At the centre of this site sits a proline, the first of two in a row, on a loop that runs from a tyrosine into a stretch of acidic residues. The target is a DUF1871 domain-containing protein from Eubacteriales, possibly just one domain of it, and the binder is an antibody Fv.

Target: MLMKVRKIINEFDPLGLLPYAPPDEYEGEIRGIILFLEDNKGCDLAVLANQIFETFKRTLGVDAFRKSIEDCRQVAYKILSR

Starting design: VH: QVQLVQSGAEVKKPGSSVKVSCKASGGFSLAFGFSWVRQAPGQGLEWMGWINFKNGETNYAQKFQGRVIITADESSNTAYMELNSLKSEDTAVYYCAKNSRGYDDLTGRYYYYVLSIWGQGTMVTVSS VL: DIVLTQTPLSLPVSLGDQASISCRSSQSLLHSNGNTYLHWYLQKPGQSPKLLIYKVSNRFSGVPDRFSGSGSGTDFTLKISRVEAEDLGVYFCSQSLEDPRTTFGAGTKLELK

Predicted starting complex, target first:
């Protein structure tokens, strides 16, 4: 789960930084998402998408976080897919 | 392409001030840590200070405390460094650079370490 | 402040040589979280510094595998297994133990004999 979530979140790269930074830029957000999934087993797509959106909006701020809730739904879909 | 673009070269008289700008372009955001580093001609690198773009927190090297002011404008994605009471010894190239952040699993806190994206440099010459 | 001492300050080489640059810290750079915050930058003539190695031994993206970093505690080494013309410039070690505060070594100029 952790490796899957890390890969997906790093590919998402909401600040566009990872080609130009060491690979641990989003580890805090990744950990927060993992904890949410552990505490909310069986959560649906919309719930996880909102959690991802609010996590990054809170940690990055409204001016820096330019991804939409729809972008976060695509991320959530990948995380929940087998 | 991700870039930090700095304002142009400046020639200043002793006792005046200079303000250098540094703007991120290419789709990345200056959300977190950001540093200023200078290099006098033929000399090494000297870290001047840092700002957290999100909350405005600053940390200055003791040598520059009281003379340097680092600010940020999140809405324009631009950082600024102002150096006051200029002396000839302040003649240098001034670089802005983005700190990468890491996460400490033991403390649950972010930390700011390497300078992974650098501006092109701004030459500031202080002469009579 | 934590002082970094680089040796040598000038390193004349021929292309194809192995090169080794030392950095010594005035105190241990090992953090209680298990990381060691010693980094290497290269500044080529007329360019901005660029990150080369982070946390002792991790090559930054795009850095050739002929570059390697090693060391622990207070003693660190950057090695270039086979110097190429594009490797010429000034190498700086740097530390970030008490983030965001940063100090640099004085630099080592890698230059042709």
């Amino acid at each position: 789960m952790l490796m899957k979530v890390r890969k997906i979140i790093n590919e998402f790269d909401p600040l566009g930084l990872l080609p130009y930074a060491p690979p641990d830029e989003y580890e805090g957000e990744i950990r927060g998402i993992i904890l949410f999934l552990e505490d909310n087993k069986g959560c649906d797509l919309a719930v996880l998408a909102n959690q991802i959106f609010e996590t990054f909006k809170r940690t990055l701020g409204v001016d820096a976080f330019r991804k939409s809730i729809e972008d976060c739904r695509q991320v959530a879909y990948k995380i929940l897919s087998r | 392409q991700v870039q930090l673009v700095q304002s142009g070269a400046e020639v200043k008289k002793p006792g005046s001030s200079v303000k250098v700008s540094c703007k991120a372009s290419g789709g990345f955001s200056l959300a977190f840590g950001f540093s200023w580093v200078r290099q006098a001609p033929g000399q090494g690198l000297e870290w001047m200070g840092w700002i957290n773009f999100k909350n405005g927190e600053t940390n200055y090297a003791q040598k520059f405390q009281g003379r340097v002011i680092i600010t940020a404008d999140e809405s324009s994605n631009t950082a600024y460094m102002e150096l006051n009471s200029l002396k000839s010894e302040d003649t240098a190239v001034y670089y802005c650079a983005k700190n990468s952040r890491g996460y400490d699993d033991l403390t649950g806190r972010y930390y700011y370490y390497v300078l992974s994206i650098w501006g092109q440099g701004t030459m500031v010459t202080v002469s009579s | 402040d934590i002082v970094l001492t680089q040796t040598p300050l000038s390193l004349p080489v021929s292309l194809g040589d192995q090169a080794s640059i030392s950095c010594r810290s005035s105190q241990s750079l090992l953090h209680s979280n298990g990381n060691t915050y010693l980094h290497w930058y290269l500044q080529k003539p007329g360019q901005s510094p660029k990150l080369l190695i982070y946390k002792v031994s991790n090559r930054f993206s795009g850095v050739p595998d002929r570059f390697s970093g090693s060391g622990s505690g207070t003693d660190f080494t950057l090695k270039i297994s086979r110097v190429e013309a594009e490797d010429l410039g000034v190498y700086f070690c740097s530390q970030s133990l008490e983030d965001p505060r940063t100090t640099f070594g004085a630099g080592t100029k890698l230059e042709l004999k």

Every structure and outcome here comes from computational prediction, with nothing measured at the bench. Numbering is sequential along each chain. Antibody residues are marked heavy or light, and all others belong to the target.

At the start, heavy CDR-H3 and light CDR-L2 surrounded the target's Pro22. CDR-H3 also reached the charged helix carrying Glu29 and Arg31, while CDR-H1 lay against Leu15, Leu17 and Leu60.

## Heavy 111

Changing heavy Tyr111 to Phe left predicted binding unchanged. This CDR-H3 tyrosine only grazed the target's Asp24, and the phenylalanine made no lasting contact, so the hydroxyl probably contributed little. The starting design stayed in place.

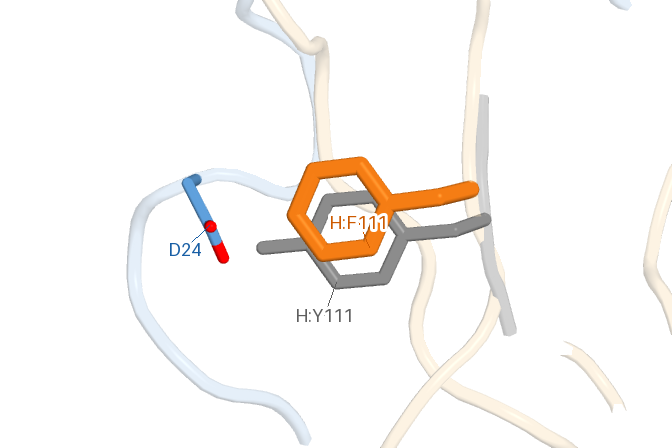
Heavy Tyr111 to Phe near Asp24, with the old side chain gray, the new one orange and target residues blue. Throughout, dashed lines are the polar contacts of just the one model drawn; the discussion ignores those that don't recur across predictions.

## Heavy 102 and 103

The mutant combining heavy Gly102 to Leu and heavy Tyr103 to Ser scored below the start. In CDR-H3, the glycine had brushed Asp24 and the tyrosine had covered Glu27, Gly28 and Arg31. The mutant had no reliable pose, and either added bulk or the missing ring could have been responsible.

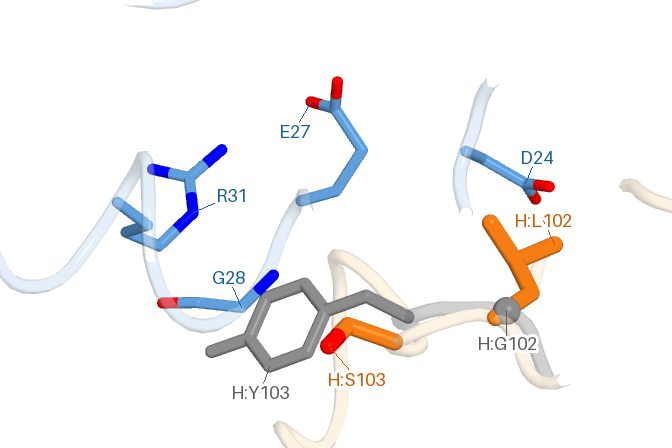
Heavy Gly102 to Leu and Tyr103 to Ser, laid onto the earlier pose beside Asp24, Glu27, Gly28 and Arg31.

## Heavy 28 and 29

With heavy Phe28 to Leu and heavy Ser29 to Thr, both in CDR-H1, computed binding held steady. The leucine barely reached Leu17, where the ring had rested, while the threonine kept the serine's contact with Ala64. Neither edit was kept.

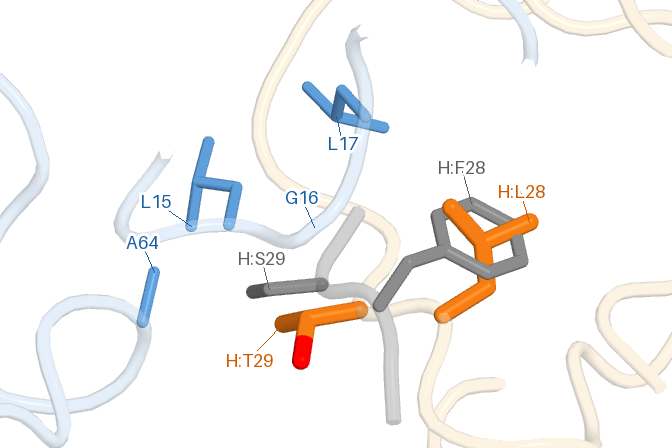
Heavy Phe28 to Leu and Ser29 to Thr near Leu17 and Ala64.

## Heavy 100 and light 61

Heavy Ser100 to Tyr, together with light Ser61 to Asn, reduced predicted binding. The heavy serine had sat against Pro22, and the light one had skimmed Pro19. A tyrosine may be too large for that spot in CDR-H3, but with two edits and an uncertain pose, this remains a guess.

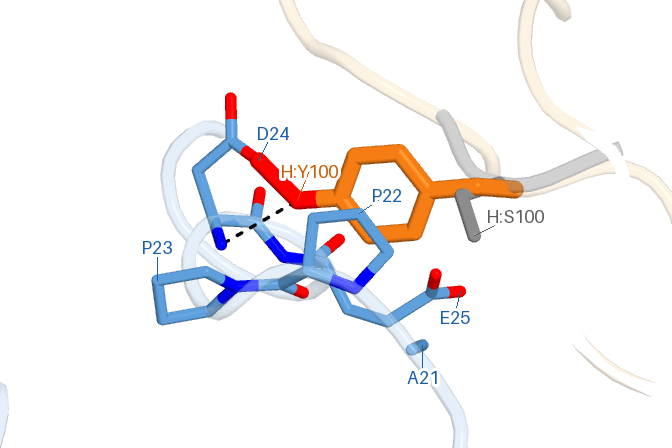
Heavy Ser100 to Tyr beside the target's Ala21 to Glu25.

## Heavy 30 and light 55

Heavy Leu30 to Pro plus light Lys55 to Arg gave a better predicted binder. The CDR-H1 leucine had made no stable contact, whereas the proline lay against Leu60, and neighbouring heavy Ser29 gained a hydrogen bond to that residue's backbone. In CDR-L2, the lysine had hardly touched Asp24, but the arginine formed a salt bridge with it.

Proline stiffens a loop, and arginine's broad charged tip pairs well with a carboxylate, so either could have helped. Both were carried forward as the best design so far.

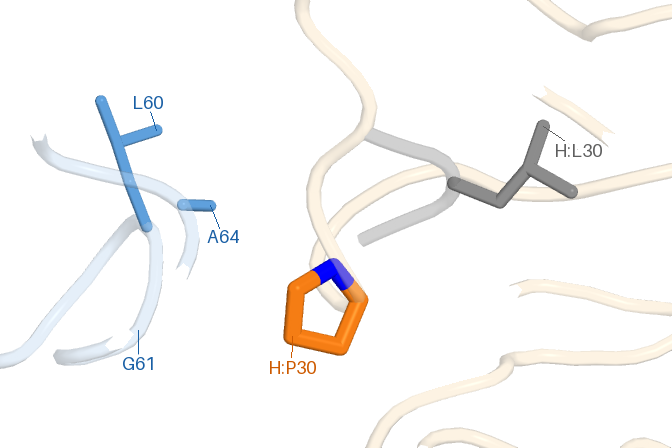
Heavy Leu30 to Pro near Leu60, Gly61 and Ala64, with the old binder laid onto the new pose.

## Heavy 28 and 111

Computed binding went down with heavy Phe28 to Glu and heavy Tyr111 to Phe. The glutamate reached Leu15 and Arg66, where the ring had only grazed Ala64, but heavy Ser29 and Pro30 lost their hold on Leu60. Heavy Phe111 again made no steady contact. Since that edit had been neutral in the starting design, the glutamate is the likelier cause.

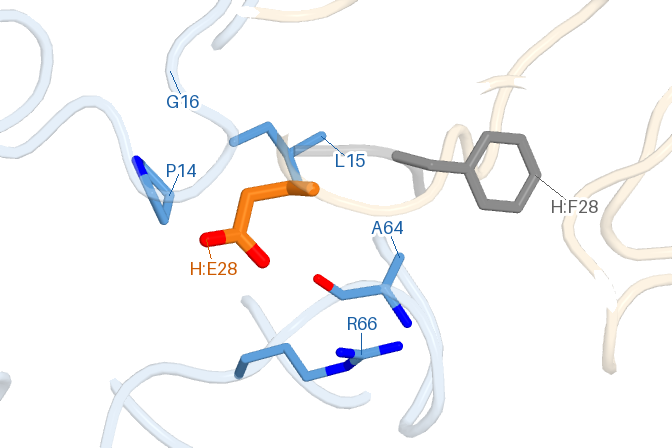
Heavy Phe28 to Glu near Leu15, Ala64 and Arg66, with the old binder laid onto the new pose.

## Heavy 110

Heavy Tyr110 to Arg scored level with the best design so far and was not kept. This CDR-H3 tyrosine had rested on Gly28 and hydrogen-bonded to Gly28 and Glu29. The arginine instead made a salt bridge with Glu29 and a hydrogen bond to the Glu25 backbone, apparently an even trade.

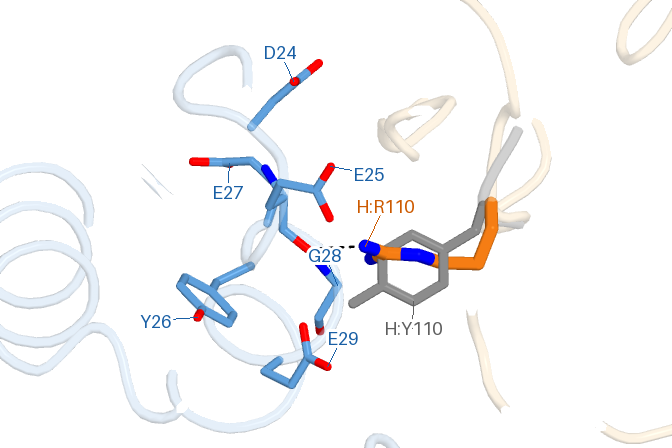
Heavy Tyr110 to Arg near Glu25, Gly28 and Glu29.

## Heavy 102

On its own, heavy Gly102 to Leu made a poorer predicted binder. The glycine had brushed Asp24, and the leucine added only glancing contacts with Glu25 and Glu27, while CDR-H1 contacts shifted. A greasy side chain has little to offer these acids, and the loop may also need glycine's flexibility.

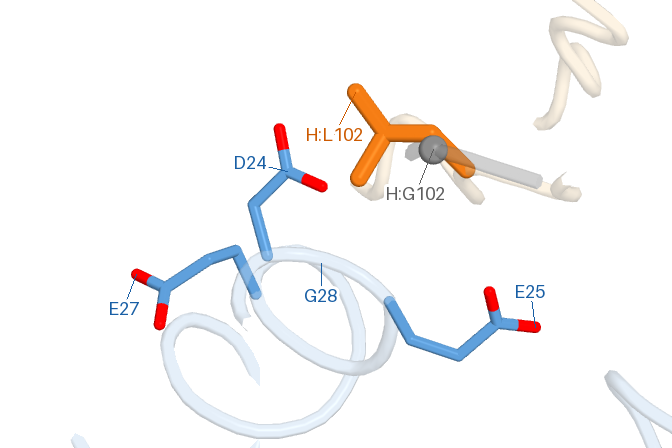
Heavy Gly102 to Leu near Asp24, Glu25 and Glu27, with the old binder laid onto the new pose.

## Heavy 29

Predicted binding was about the same after heavy Ser29 to Ala, which was set aside. The serine's hydrogen bond to the Leu60 backbone disappeared, as did heavy Pro30's contact there. Those contacts therefore seem dispensable, which weakens them as an explanation for earlier outcomes.

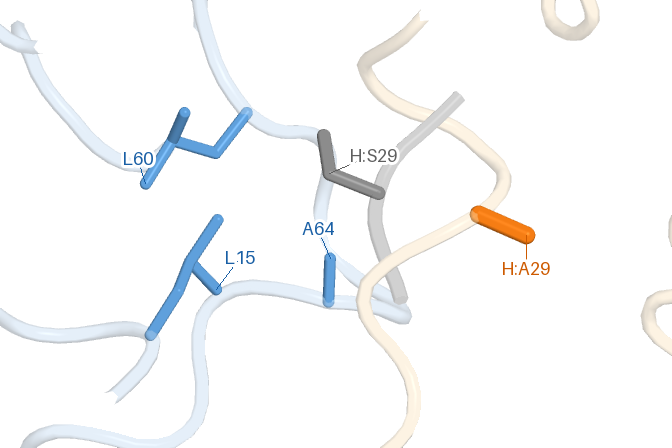
Heavy Ser29 to Ala near Leu15, Leu60 and Ala64.

## Heavy 100 and light 55

Pairing heavy Ser100 to Asp with light Arg55 to Ser sent computed binding sharply down. The heavy serine had touched Pro22 and hydrogen-bonded to Glu25, and the arginine had paired with Asp24. No dependable pose emerged. Both edits made the antibody more negative opposite an acidic loop, a plausible cause, though their shares cannot be separated.

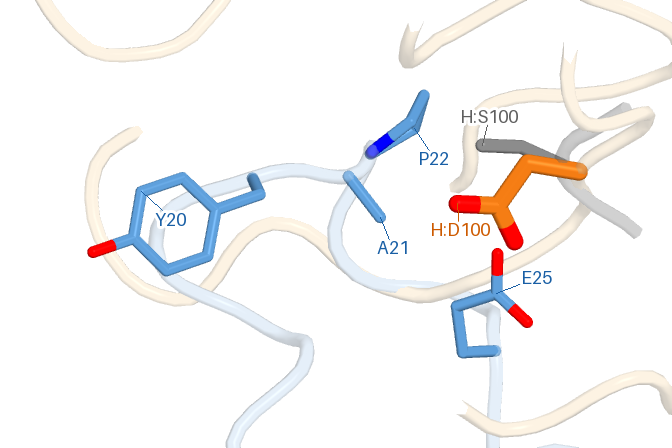
Heavy Ser100 to Asp, laid onto the earlier pose beside Pro22 and Glu25.

## Heavy 101 and light 60

The mutant with heavy Arg101 to Tyr and light Phe60 to Tyr scored far below the best design so far. The CDR-H3 arginine had formed salt bridges with Glu25 and Glu29, and the CDR-L2 phenylalanine had covered Tyr20, Ala21 and Pro22. With both patches altered, the model could not place the antibody with confidence.

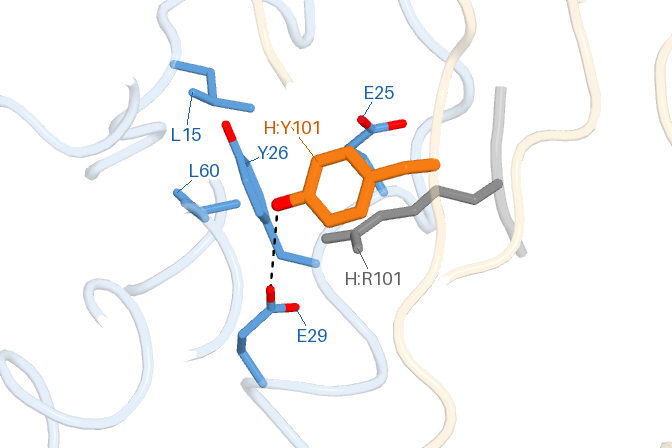
Heavy Arg101 to Tyr near Glu25 and Glu29.

## Heavy 101

Heavy Arg101 to Phe, as a single edit, greatly reduced predicted binding. The pose again became uncertain, so changing this residue alone was enough. An uncharged ring cannot replace salt bridges to Glu25 and Glu29, which suggests that the arginine anchors the interface.

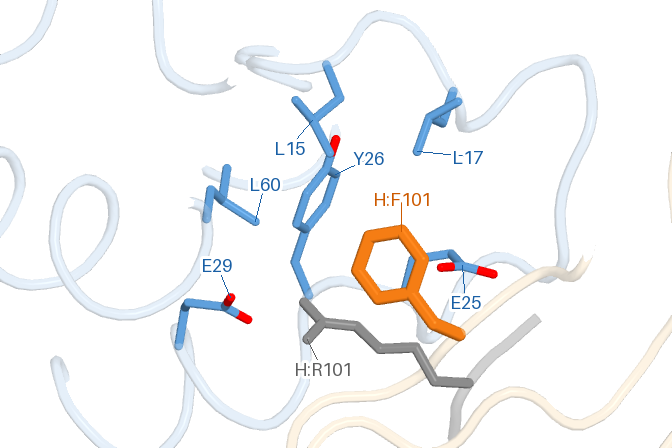
Heavy Arg101 to Phe near Glu25, Glu29 and Leu60.

## Heavy 100 and 113

Heavy Ser100 to Thr and heavy Tyr113 to Phe together improved predicted binding. The threonine lay against Pro22 and Glu25, though without the serine's hydrogen bond. Further along CDR-H3, the tyrosine had touched Pro22 and hydrogen-bonded to Asp24, while the phenylalanine simply rested on Asp24. Light Leu51 also gained contact with Pro22.

A closer fit may have outweighed the lost hydrogen bonds, although neither edit was tested alone. Both joined the best design so far.

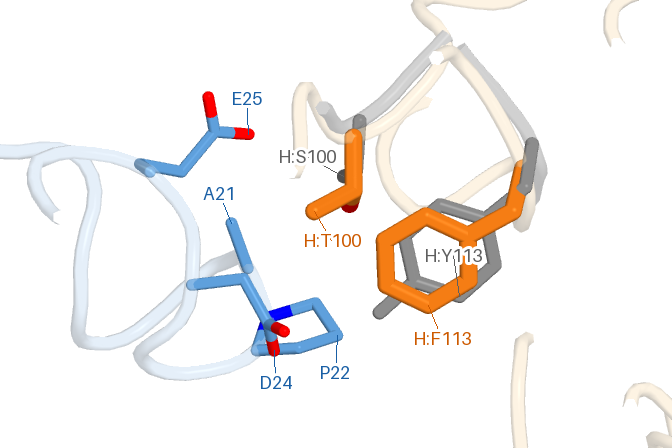
Heavy Ser100 to Thr and Tyr113 to Phe near Pro22, Asp24 and Glu25.

## Heavy 101 and light 60 again

Heavy Arg101 to Tyr, this time with light Phe60 to Met, produced a much poorer predicted binder. The arginine had been paired with Glu29 and the phenylalanine spread over Tyr20 to Pro22, and the mutant found no convincing pose. Losing the arginine could explain this by itself, so little can be said about the methionine.

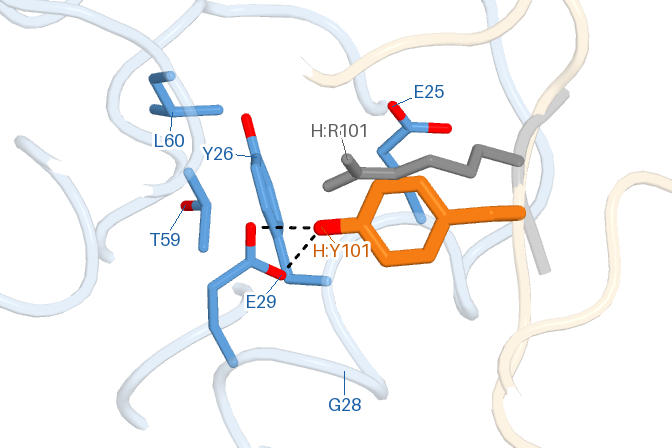
Heavy Arg101 to Tyr near Glu25, Gly28 and Glu29.

## Heavy 30 and 110

Computed binding fell with heavy Pro30 to Ile and heavy Tyr110 to Gln. The proline had only brushed Leu60 and Ala64, and the isoleucine made no lasting contact. The glutamine barely reached Gly28, on which the tyrosine had rested. A looser CDR-H1 or thinner coverage of the helix could each be the reason.

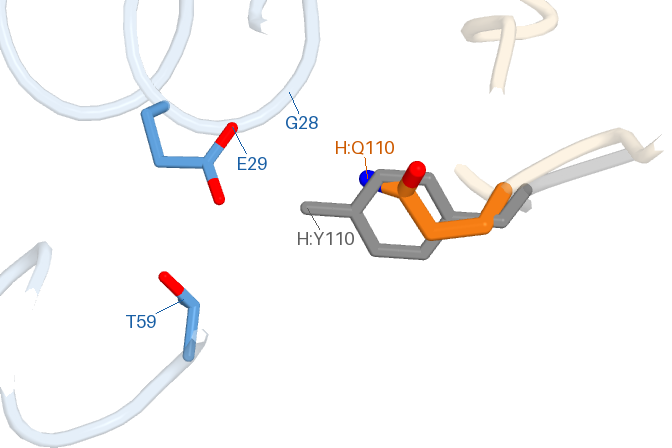
Heavy Tyr110 to Gln near Gly28, Glu29 and Thr59.

## Light 60

Light Phe60 to Ile scored above the best design so far and was kept. The isoleucine touched the same Tyr20, Ala21 and Pro22 as the ring, so local contacts do not explain the gain. Elsewhere, heavy Phe28 gained a backbone hydrogen bond to Asp63, and heavy Pro30 settled against Leu60 and Gly61. The smaller side chain may have let the antibody seat differently.

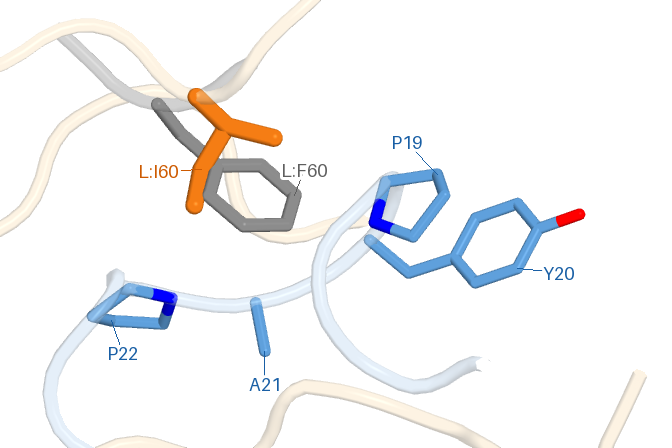
Light Phe60 to Ile beside Pro19, Tyr20, Ala21 and Pro22.

## What this target wants

That last mutant was the best overall, a far better predicted binder than the start, with a confidently modelled interface. It carried heavy Leu30 to Pro, Ser100 to Thr and Tyr113 to Phe, plus light Lys55 to Arg and Phe60 to Ile.

Final design: VH: QVQLVQSGAEVKKPGSSVKVSCKASGGFSPAFGFSWVRQAPGQGLEWMGWINFKNGETNYAQKFQGRVIITADESSNTAYMELNSLKSEDTAVYYCAKNTRGYDDLTGRYYYFVLSIWGQGTMVTVSS VL: DIVLTQTPLSLPVSLGDQASISCRSSQSLLHSNGNTYLHWYLQKPGQSPKLLIYRVSNRISGVPDRFSGSGSGTDFTLKISRVEAEDLGVYFCSQSLEDPRTTFGAGTKLELK

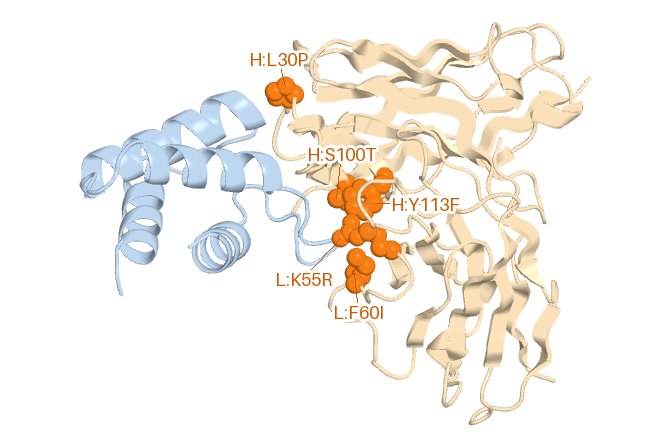
The final complex, with the target pale blue, the binder pale orange and side chains that differ from the start as orange spheres.

The predictions favor positive charge facing the target's acids. The clearest case is heavy Arg101 against Glu29, supported in the final model by light Arg55 at Asp24 and heavy Lys98 at Glu25. Heavy Asp105 supplies the opposite charge for Arg31.

Around the target's Tyr20 to Pro22, they favor compact side chains, with hydrophobic isoleucine at light 60 and small, neutral threonine at heavy 100. Heavy Thr100, Phe113 and Pro30 and light Arg55 all arrived in pairs, so their individual worth is less certain. Along the helix, the preferred design kept heavy Tyr103 and Tyr110, though arginine served equally well at 110. Heavy 29 and 111 tolerated conservative edits.

The predictions argue most firmly against an aromatic ring at heavy 101, and also against leucine at heavy 102. More tentatively, they disfavor bulk or negative charge at heavy 100 and an acid at heavy 28.